# Shaping an antibody against a Streptomyces DUF5133 protein

A tyrosine projects from a helix of the target, a DUF5133 domain-containing protein from Streptomyces, with acidic residues on one side and a nonpolar patch on the other. Our binder is an antibody Fv whose CDR loops cover this site.

Target sequence: MITPQPQILRALLARYADARIMQFENDTAANRSVLDDIAYTLCVTTGTCGIEEALATADDFLAGQQRAARAPRLSAPDTTPVSPTLAA

Starting design: VH: QVQLVQSGAEVKKPGASVKVSCKAFGYTYGILQIHWVRQAPGQGLEWVGWIILELGGTNYAQKFQGRVTMTRDTSISTAYMELSRLRSDDTAVYYCARVNPSEEAFDIWGQGTMVTVSS VL: DIQMTQSPSSVSASVGDRVTIACRASESIGKKLNWYQQRPGKAPQLLIYAASNLQSGVPSRFSGSGSGTDFTLTINSLQPEDFATYYCQQLNPQYATFGGGTKLEIK

In silico complex, binder last:
């Protein structure tokens, strides 16, 4: 099993957010297809079966990466940002 | 309408590397996830891994981990699979295929690339 | 990893026959099972997805059934163009696994 790179997860999340906006603003078959492709890709890369789980897993993974990168000196105050949720 | 076209046959010696290409035609804008599957002569289908064409993310079957590298060139809509330290049992037809997200299946396949490894 | 076991490995049948091919997963995969047909010298083609849904253009003599671990592909009234090798496949978010294949020979 391979853990996806954080940069790839961030790119997928950004593209998912953009596709959600495009589909909401203009409900077309083309916009739906793009959204479905990105959602499936997020599920595949996070090892999940649904977009809600995929988003939560990606956010948790990225939050853990951020915390690990900041931990070495002191127990930092909780500066972990509230992760943006891209789903509804 | 979507079509995957692969590079031509390759003959290699043991220990060499091979790089197979898979070019996508006729797709609209979106993310393409390309899987690679191989088939030794007279044998079944074996999954090698996948690449997300537009983003470059990969996942490899454990059997190929450390020998396979998948890359892409988004400017020409092409995925690549490179297999190193070839041995005779790597002789196979190598296919690329895409996932149709609504079906969760490989609905479009390339024509295959024969790779022959022999001394 | 999930293993897929396919049986029989080969079958010989006549035009007009009914043929059934079995596929078993080593653990439950729900209905996430696909069937592919591969004619000699050609790439595989999707035949059935999600256990029982025919791909566009597939004749109605093909059908699939099953869920969990046990699945079947049935060809009613076998035609000459149906001689091929058939593969089942599971696809989960991380990887795919194929069955060993069933070669169908038609006299």
């Amino acid at each position: 099993m391979i853990t996806p790179q954080p940069q790839i997860l961030r790119a997928l999340l950004a593209r998912y957010a953009d596709a959600r906006i495009m589909q909401f603003e203009n409900d077309t078959a083309a916009n739906r297809s793009v959204l479905d492709d990105i959602a499936y890709t997020l599920c595949v890369t996070t090892g999940t079966c649904g977009i809600e789980e995929a988003l939560a897993t990606a956010d948790d993974f990225l939050a853990g990466q951020q915390r690990a990168a900041r931990a070495p000196r002191l127990s930092a105050p909780d500066t972990t940002p509230v992760s943006p949720t891209l789903a509804a | 309408q979507v079509q995957l076209v692969q590079s031509g046959a390759e003959v290699k010696k043991p220990g060499a590397s091979v790089k197979v290409s898979c070019k996508a035609f006729g797709y609209t804008y979106g993310i393409l996830q390309i899987h690679w599957v191989r088939q030794a002569p007279g044998q079944g289908l074996e999954w090698v891994g996948w690449i997300i064409l537009e983003l470059g993310g990969t996942n490899y079957a454990q059997k190929f981990q450390g020998r396979v590298t998948m890359t892409r060139d988004t400017s020409i809509s092409t995925a690549y699979m490179e297999l190193s330290r070839l041995r005779s049992d790597d002789t196979a037809v190598y296919y690329c295929a895409r996932v149709n997200p609504s079906e969760e299946a490989f609905d479009i396949w390339g024509q295959g690339t024969m790779v022959t490894v022999s001394s | 990893d999930i293993q897929m076991t396919q049986s029989p490995s080969s079958v010989s049948a006549s035009v007009g026959d009914r043929v059934t091919i079995a596929c078993r997963a080593s653990e439950s995969i729900g209905k996430k099972l696909n069937w592919y047909q591969q004619r000699p010298g050609k790439a595989p083609q999707l035949l059935i997805y999600a256990a029982s849904n025919l791909q566009s253009g597939v004749p109605s003599r093909f059908s699939g059934s099953g869920s969990g671990t046990d699945f079947t592909l049935t060809i009613n009234s076998l035609q000459p163009e149906d001689f091929a090798t058939y593969y089942c496949q599971q696809l989960n978010p991380q990887y795919a696994t194929f069955g060993g294949g069933t070669k169908l020979e038609i006299k």

All structures and changes in binding described here are computed, and none has been checked by experiment. Residues are numbered sequentially along each chain, without an antibody numbering scheme.

At the start, heavy-chain V99, P101 and E104 surround that tyrosine, target Y40. Heavy-chain W50 and light-chain P93 and Q94 meet target V44, while heavy-chain E54 forms a salt bridge with target R15. Each variant is built on and compared with the current lead, the best design so far.

## 1. Light-chain P93Y

What happens when tyrosine replaces this CDR-L3 proline? Computed binding drops steeply. The proline rests on target C43 and V44, whereas the variant cannot be placed reliably. A large aromatic ring may not fit at this helix end.

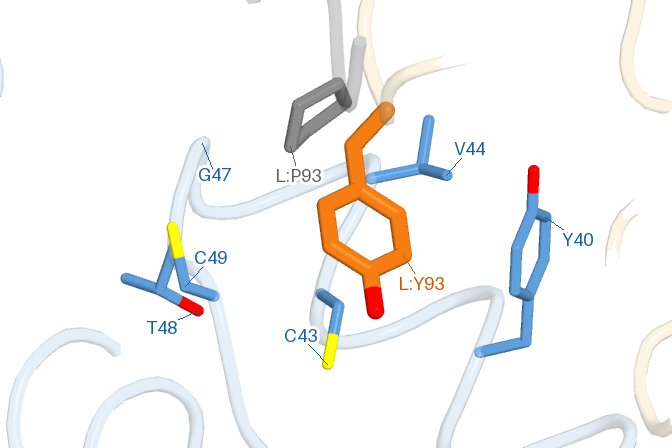
Light-chain P93Y, with the old side chain in gray, the new one in orange, and target residues including Y40, C43 and V44 in blue. Only one of the repeated predictions is pictured each time, with dashes for its possible hydrogen bonds; the text follows the consensus of the predictions, so the two can differ.

## 2. Heavy-chain N59Q

Does lengthening this CDR-H2 amide by one carbon matter? Predicted binding is about the same, so asparagine stays. It has no steady partner, while glutamine reaches target M1 and I2 and hydrogen-bonds to the I2 backbone. Holding a flexible chain end still may cost as much as those contacts return.

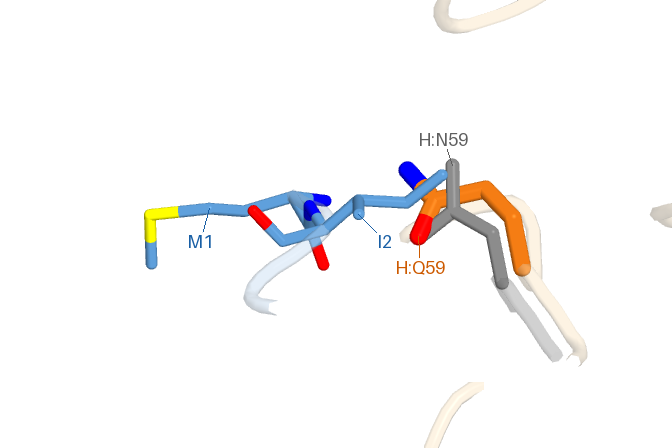
Heavy-chain N59Q beside target M1 and I2.

## 3. Heavy-chain N59G

What if the same position becomes glycine? The variant is predicted to bind worse. Its placement is uncertain, and asparagine has no lasting target contact to lose, so contacts offer no explanation. Glycine may loosen the antibody's own backbone.

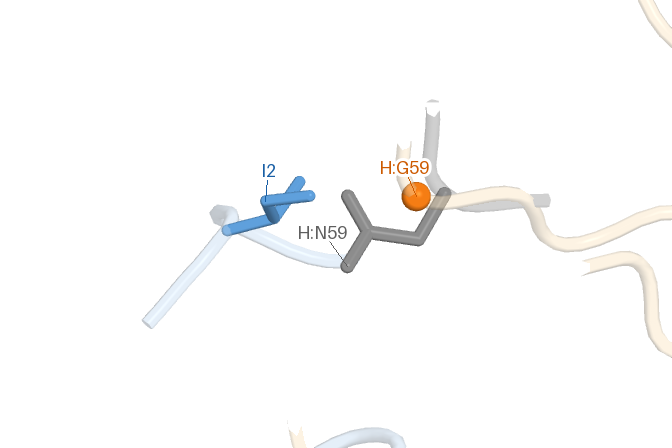
Heavy-chain N59G beside target I2.

## 4. Light-chain P93L

How does leucine fare in place of the CDR-L3 proline? By the model, this variant is less likely to bind. Proline's fit against target C43 and V44 gives way to an unresolved arrangement. Both residues are nonpolar, which suggests that shape or backbone restraint matters here.

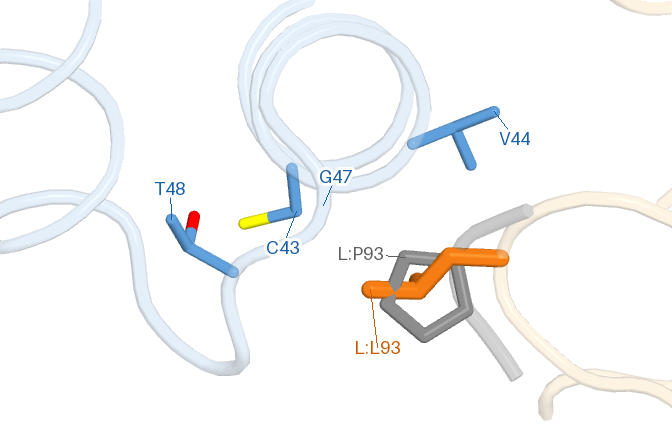
Light-chain P93L with target C43, V44, G47 and T48.

## 5. Heavy-chain P101N

What does exchanging the CDR-H3 proline for asparagine do? Computed binding goes down, and the starting design remains the current lead. Proline lies across target D36, D37 and Y40, but with asparagine no dependable binding geometry emerges. The ring probably holds the loop in a shape that matches the helix.

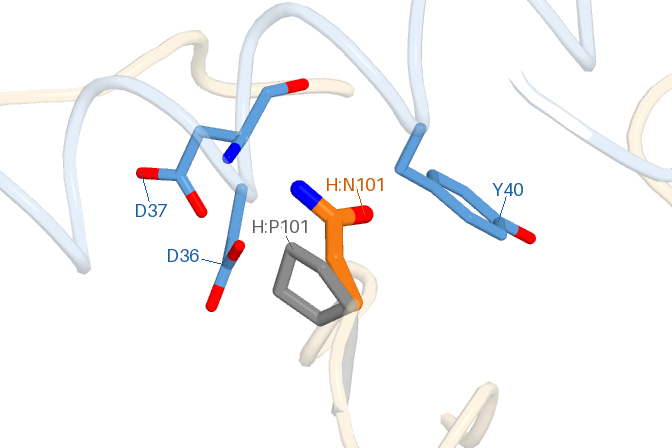
Heavy-chain P101N overlaid on the earlier design's pose, with target D36, D37 and Y40.

## 6. Heavy-chain G30I/G57L

What if glycines in CDR-H1 and CDR-H2 both gain branched side chains? The pair is predicted to bind better and becomes the current lead. Heavy-chain G30 only grazes target V34, whereas I30 sits against target D37. Heavy-chain L57 brushes target T45, where glycine has no steady contact. Added surface or stiffer loops could help, but neither substitution can be credited alone.

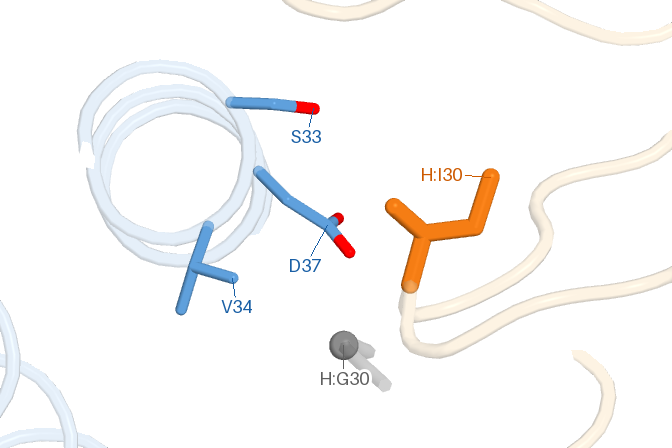
Heavy-chain G30I with target S33, V34 and D37.

## 7. Light-chain P93D

How does aspartate compare with the CDR-L3 proline? The model makes binding far less likely. In the current lead, proline nestles among target Y40, C43, V44 and C49; the aspartate variant has no clear placement. Burying a charge in this largely nonpolar patch is probably costly, on top of losing the ring.

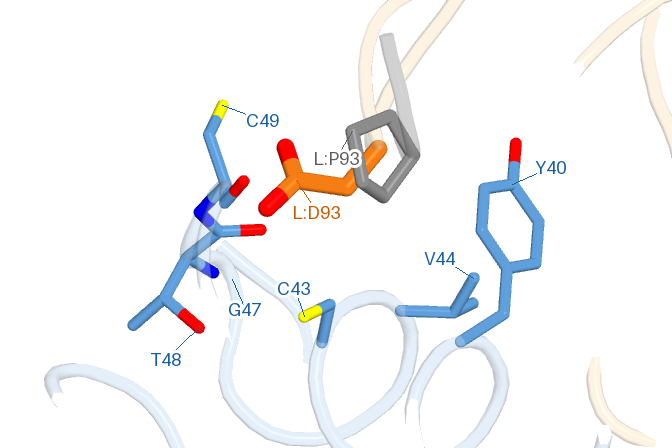
Light-chain P93D overlaid on the earlier design's pose, near target Y40, C43, V44 and C49.

## 8. Heavy-chain Y29M/light-chain L91W

What comes of pairing methionine in CDR-H1 with tryptophan in CDR-L3? Computed binding hardly moves, and neither is kept. Heavy-chain position 29 trades a faint touch on target V34 for packing against D37, and light-chain W91 presses on target Y40, which leucine only skims.

Elsewhere, heavy-chain I30 gains target V34, light-chain P93 gains target G47, and heavy-chain Q33 hydrogen-bonds to target Y40. However, heavy-chain S102 loses its hydrogen bond to target D36, so the changes may cancel.

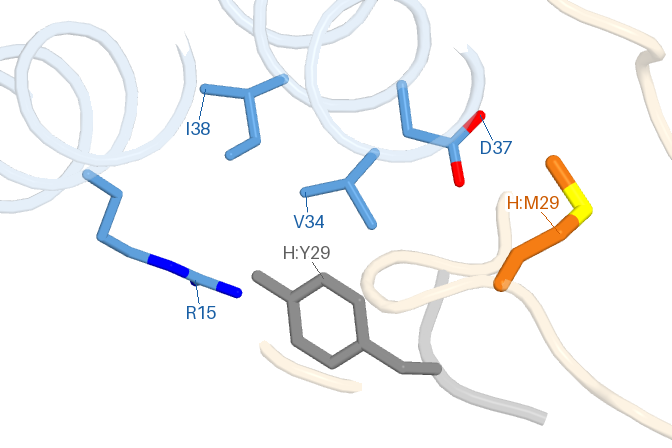
Heavy-chain Y29M with target R15, V34, D37 and I38.

## 9. Heavy-chain E104R

What follows from reversing a charge in CDR-H3? Computed binding goes up, and R104 joins the current lead. Like glutamate, arginine lies against target Y40, but it also hydrogen-bonds to the backbone of target C49. Its longer reach and hydrogen-bond donors plausibly account for the gain.

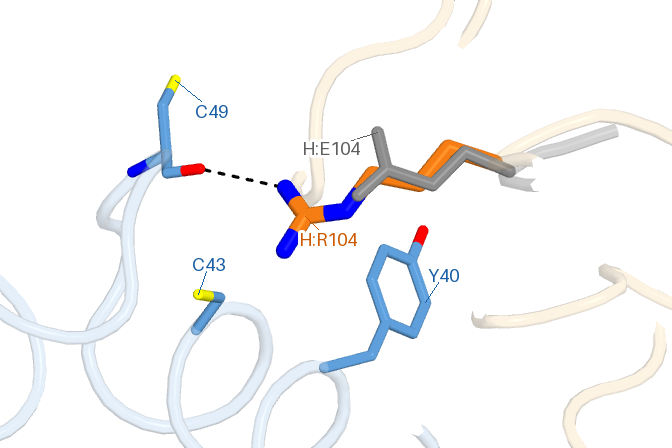
Heavy-chain E104R with target Y40, C43 and C49.

## 10. Light-chain L91F

Does phenylalanine at this CDR-L3 position make a difference? Predicted binding is essentially level, so leucine stays. The ring reaches target Y40, where leucine now has no steady contact. Heavy-chain Q33 also meets target Y40 and light-chain Q94 hydrogen-bonds to the target C43 backbone, while heavy-chain P101 loses target D36. As in variant 8, extra aromatic packing here brings no evident benefit.

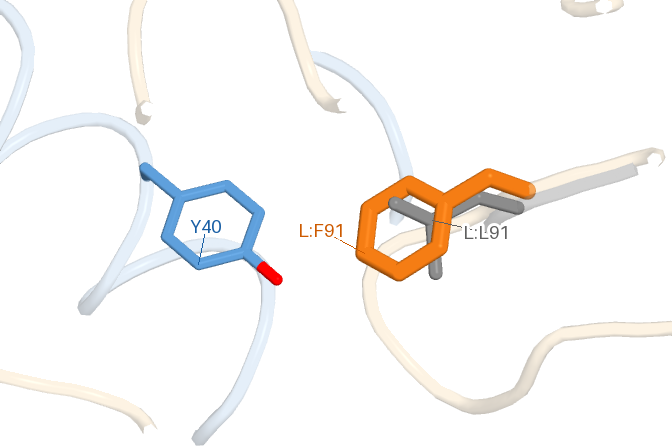
Light-chain L91F beside target Y40.

## 11. Heavy-chain L57Y

What if the leucine introduced in CDR-H2 becomes tyrosine? This variant is more likely to bind, by the model, and takes over as the current lead. Leucine just reaches target T45. Tyrosine spreads across target I2, P4, I8 and T45 and hydrogen-bonds to the Q5 backbone. A broad ring with a polar tip seems to suit this junction of the target's N-terminal loop and helices.

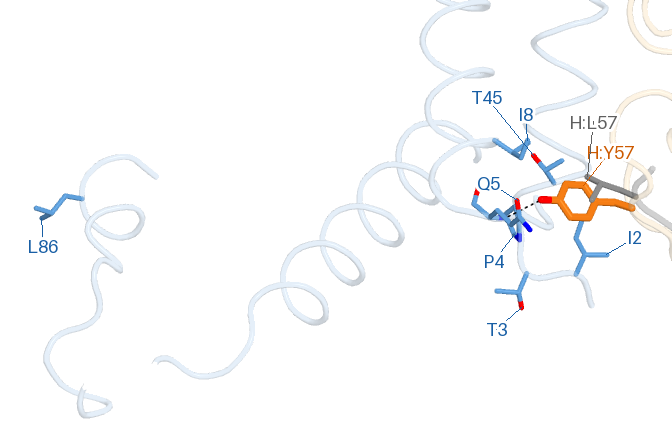
Heavy-chain L57Y among target I2, P4, Q5, I8 and T45.

## 12. Heavy-chain Y29G/Y57L

How does the design respond to glycine in CDR-H1 together with leucine in CDR-H2? It is predicted to bind worse. Heavy-chain position 29 loses target D37, and L57 retains only glancing contact with target P4 and T45. Light-chain P93 slips from target C43 and V44 to G47, and light-chain Q94 loses its bond to the target V44 backbone. Undoing variant 11 could explain the decline, leaving the effect of Y29G unknown.

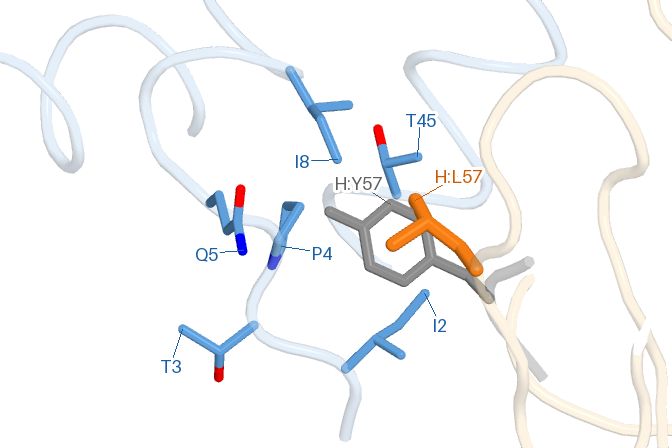
Heavy-chain Y57L among target I2, P4, Q5, I8 and T45.

## 13. Heavy-chain Q33M/Y57V

What about methionine in CDR-H1 combined with valine in CDR-H2? Computed binding falls. Heavy-chain M33 settles on target V44, where glutamine lightly touches Y40 and V44. Valine, however, merely skims target M1 and I8, without tyrosine's hydrogen bond, and light-chain P93 loses target C43 and V44. The missing ring is a likely cause, though this pair does not isolate it.

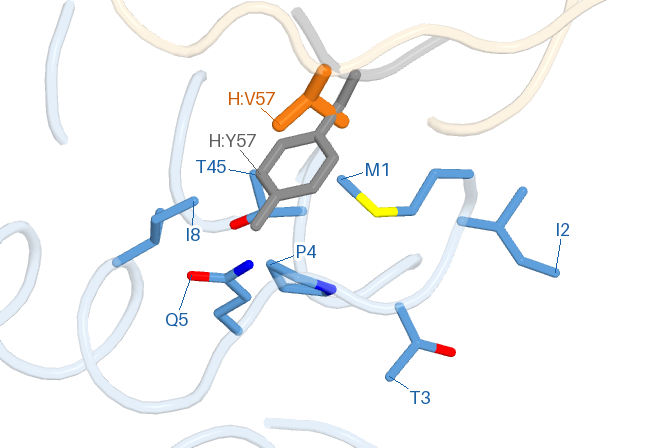
Heavy-chain Y57V near target M1, I2, Q5, I8 and T45.

## 14. Heavy-chain V99E

What is the effect of glutamate in place of this CDR-H3 valine? The variant is predicted to bind far worse. Valine sits against target Y40, and with glutamate the model settles on no convincing complex. A longer, charged side chain probably cannot stay hydrated in that space.

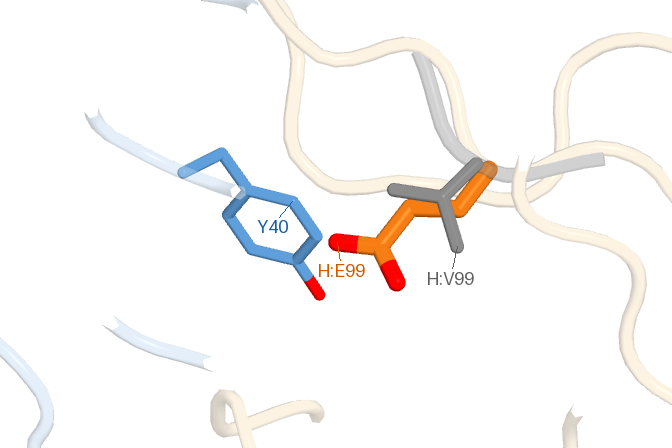
Heavy-chain V99E overlaid on the earlier design's pose, beside target Y40.

## 15. Heavy-chain Y57E

How does glutamate compare with the CDR-H2 tyrosine? Binding becomes less likely in the model, so Y57 stays. Glutamate only grazes target I2 and I8, giving up the broad packing and the bond to the target Q5 backbone. Polarity alone appears to be no substitute for the ring.

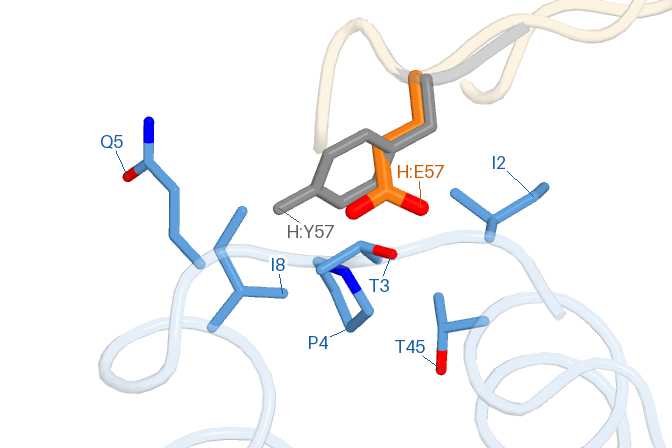
Heavy-chain Y57E among target I2, P4, Q5, I8 and T45.

## 16. Heavy-chain T58Y

What does a second tyrosine next door in CDR-H2 do? Computed binding goes down, and threonine is retained. Either side chain makes only slight contact with target I2, but the antibody shifts on the target. Heavy-chain Q33 gains target Y40, while heavy-chain E54 loses its salt bridge to target R15. The local contacts do not explain the result, which may reflect the overall shift.

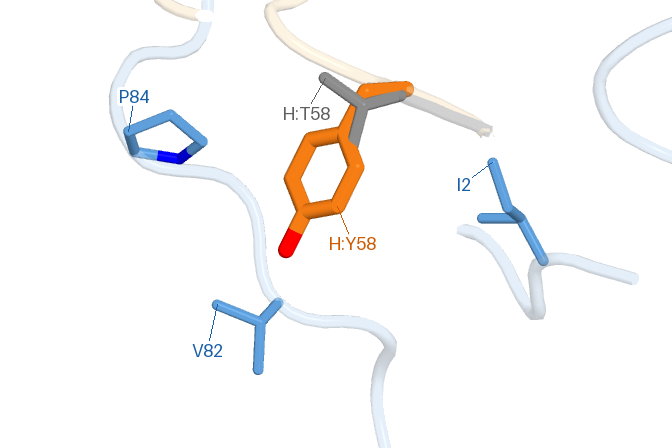
Heavy-chain T58Y with the old binder overlaid on the new pose, near target I2, V82 and P84.

## 17. Heavy-chain I30V/P101N

What happens with valine in CDR-H1 and asparagine in CDR-H3? Predicted binding falls sharply. Heavy-chain V30 rests on target D37, replacing isoleucine's light touches on R15, V34, D37 and I38, and heavy-chain I31 gains target I38. Heavy-chain N101 keeps target D37 and Y40 and adds a hydrogen bond to D37, but loses D36.

These contacts hardly explain so large a drop. Variant 5 suggests that losing proline contributes, although I30V may add to the cost.

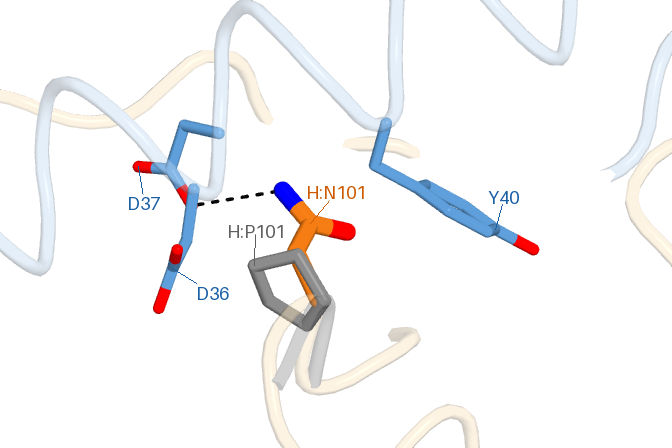
Heavy-chain P101N with the old binder overlaid on the new pose, near target D36, D37 and Y40.

## 18. Heavy-chain I31F

What if this CDR-H1 isoleucine becomes phenylalanine? The variant is predicted to bind better and becomes the current lead. Both residues lean on target R15 and T41 and hydrogen-bond to D37 through their own backbone. Phenylalanine trades packing on target D37 for L12, while heavy-chain I30 takes up D37. The salt bridge from heavy-chain E54 to target R15 disappears, so the new nonpolar fit apparently outweighs it.

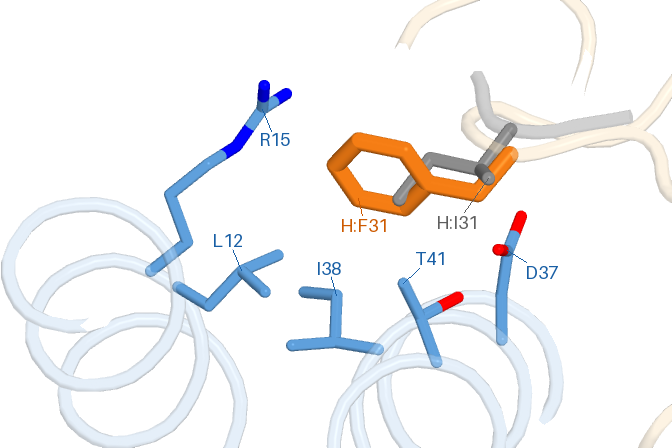
Heavy-chain I31F with target L12, R15, D37, I38 and T41.

## What this target wants from a binder

Variant 18 is the best design overall. It carries heavy-chain G30I/I31F/G57Y/E104R, has a confidently modeled interface, and is predicted to bind far better than the start.

Final design: VH: QVQLVQSGAEVKKPGASVKVSCKAFGYTYIFLQIHWVRQAPGQGLEWVGWIILELGYTNYAQKFQGRVTMTRDTSISTAYMELSRLRSDDTAVYYCARVNPSERAFDIWGQGTMVTVSS VL: DIQMTQSPSSVSASVGDRVTIACRASESIGKKLNWYQQRPGKAPQLLIYAASNLQSGVPSRFSGSGSGTDFTLTINSLQPEDFATYYCQQLNPQYATFGGGTKLEIK

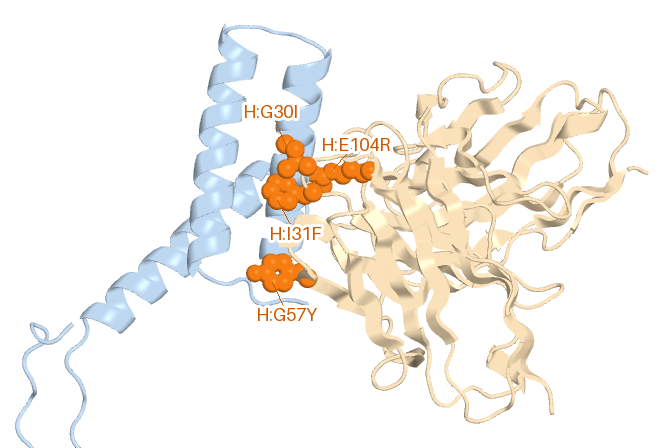
The final complex, with the target in pale blue, the binder in pale orange, and side chains that differ from the start as orange spheres.

Around target Y40 and V44, the predictions favor compact, nonpolar residues: valine at heavy-chain 99 and prolines at heavy-chain 101 and light-chain 93. Heavy-chain W50 and I52 and light-chain Q94 also contact target V44, though no variant tests them.

Farther out, the predictions favor larger side chains with suitable partners. Heavy-chain F31 lays an aromatic ring against target L12 and R15. Heavy-chain Y57 and R104 combine packing with hydrogen bonds to the target backbone, at Q5 and C49 respectively. Heavy-chain I30 covers target V34 and D37, but its separate contribution is unknown.

The models argue against replacing either proline, placing acidic residues at heavy-chain 57 or 99 or light-chain 93, and using tyrosine at heavy-chain 58 or glycine at 59. Added contacts alone are a poor guide, since those made by heavy-chain Q59 and light-chain F91 leave computed binding about where it was.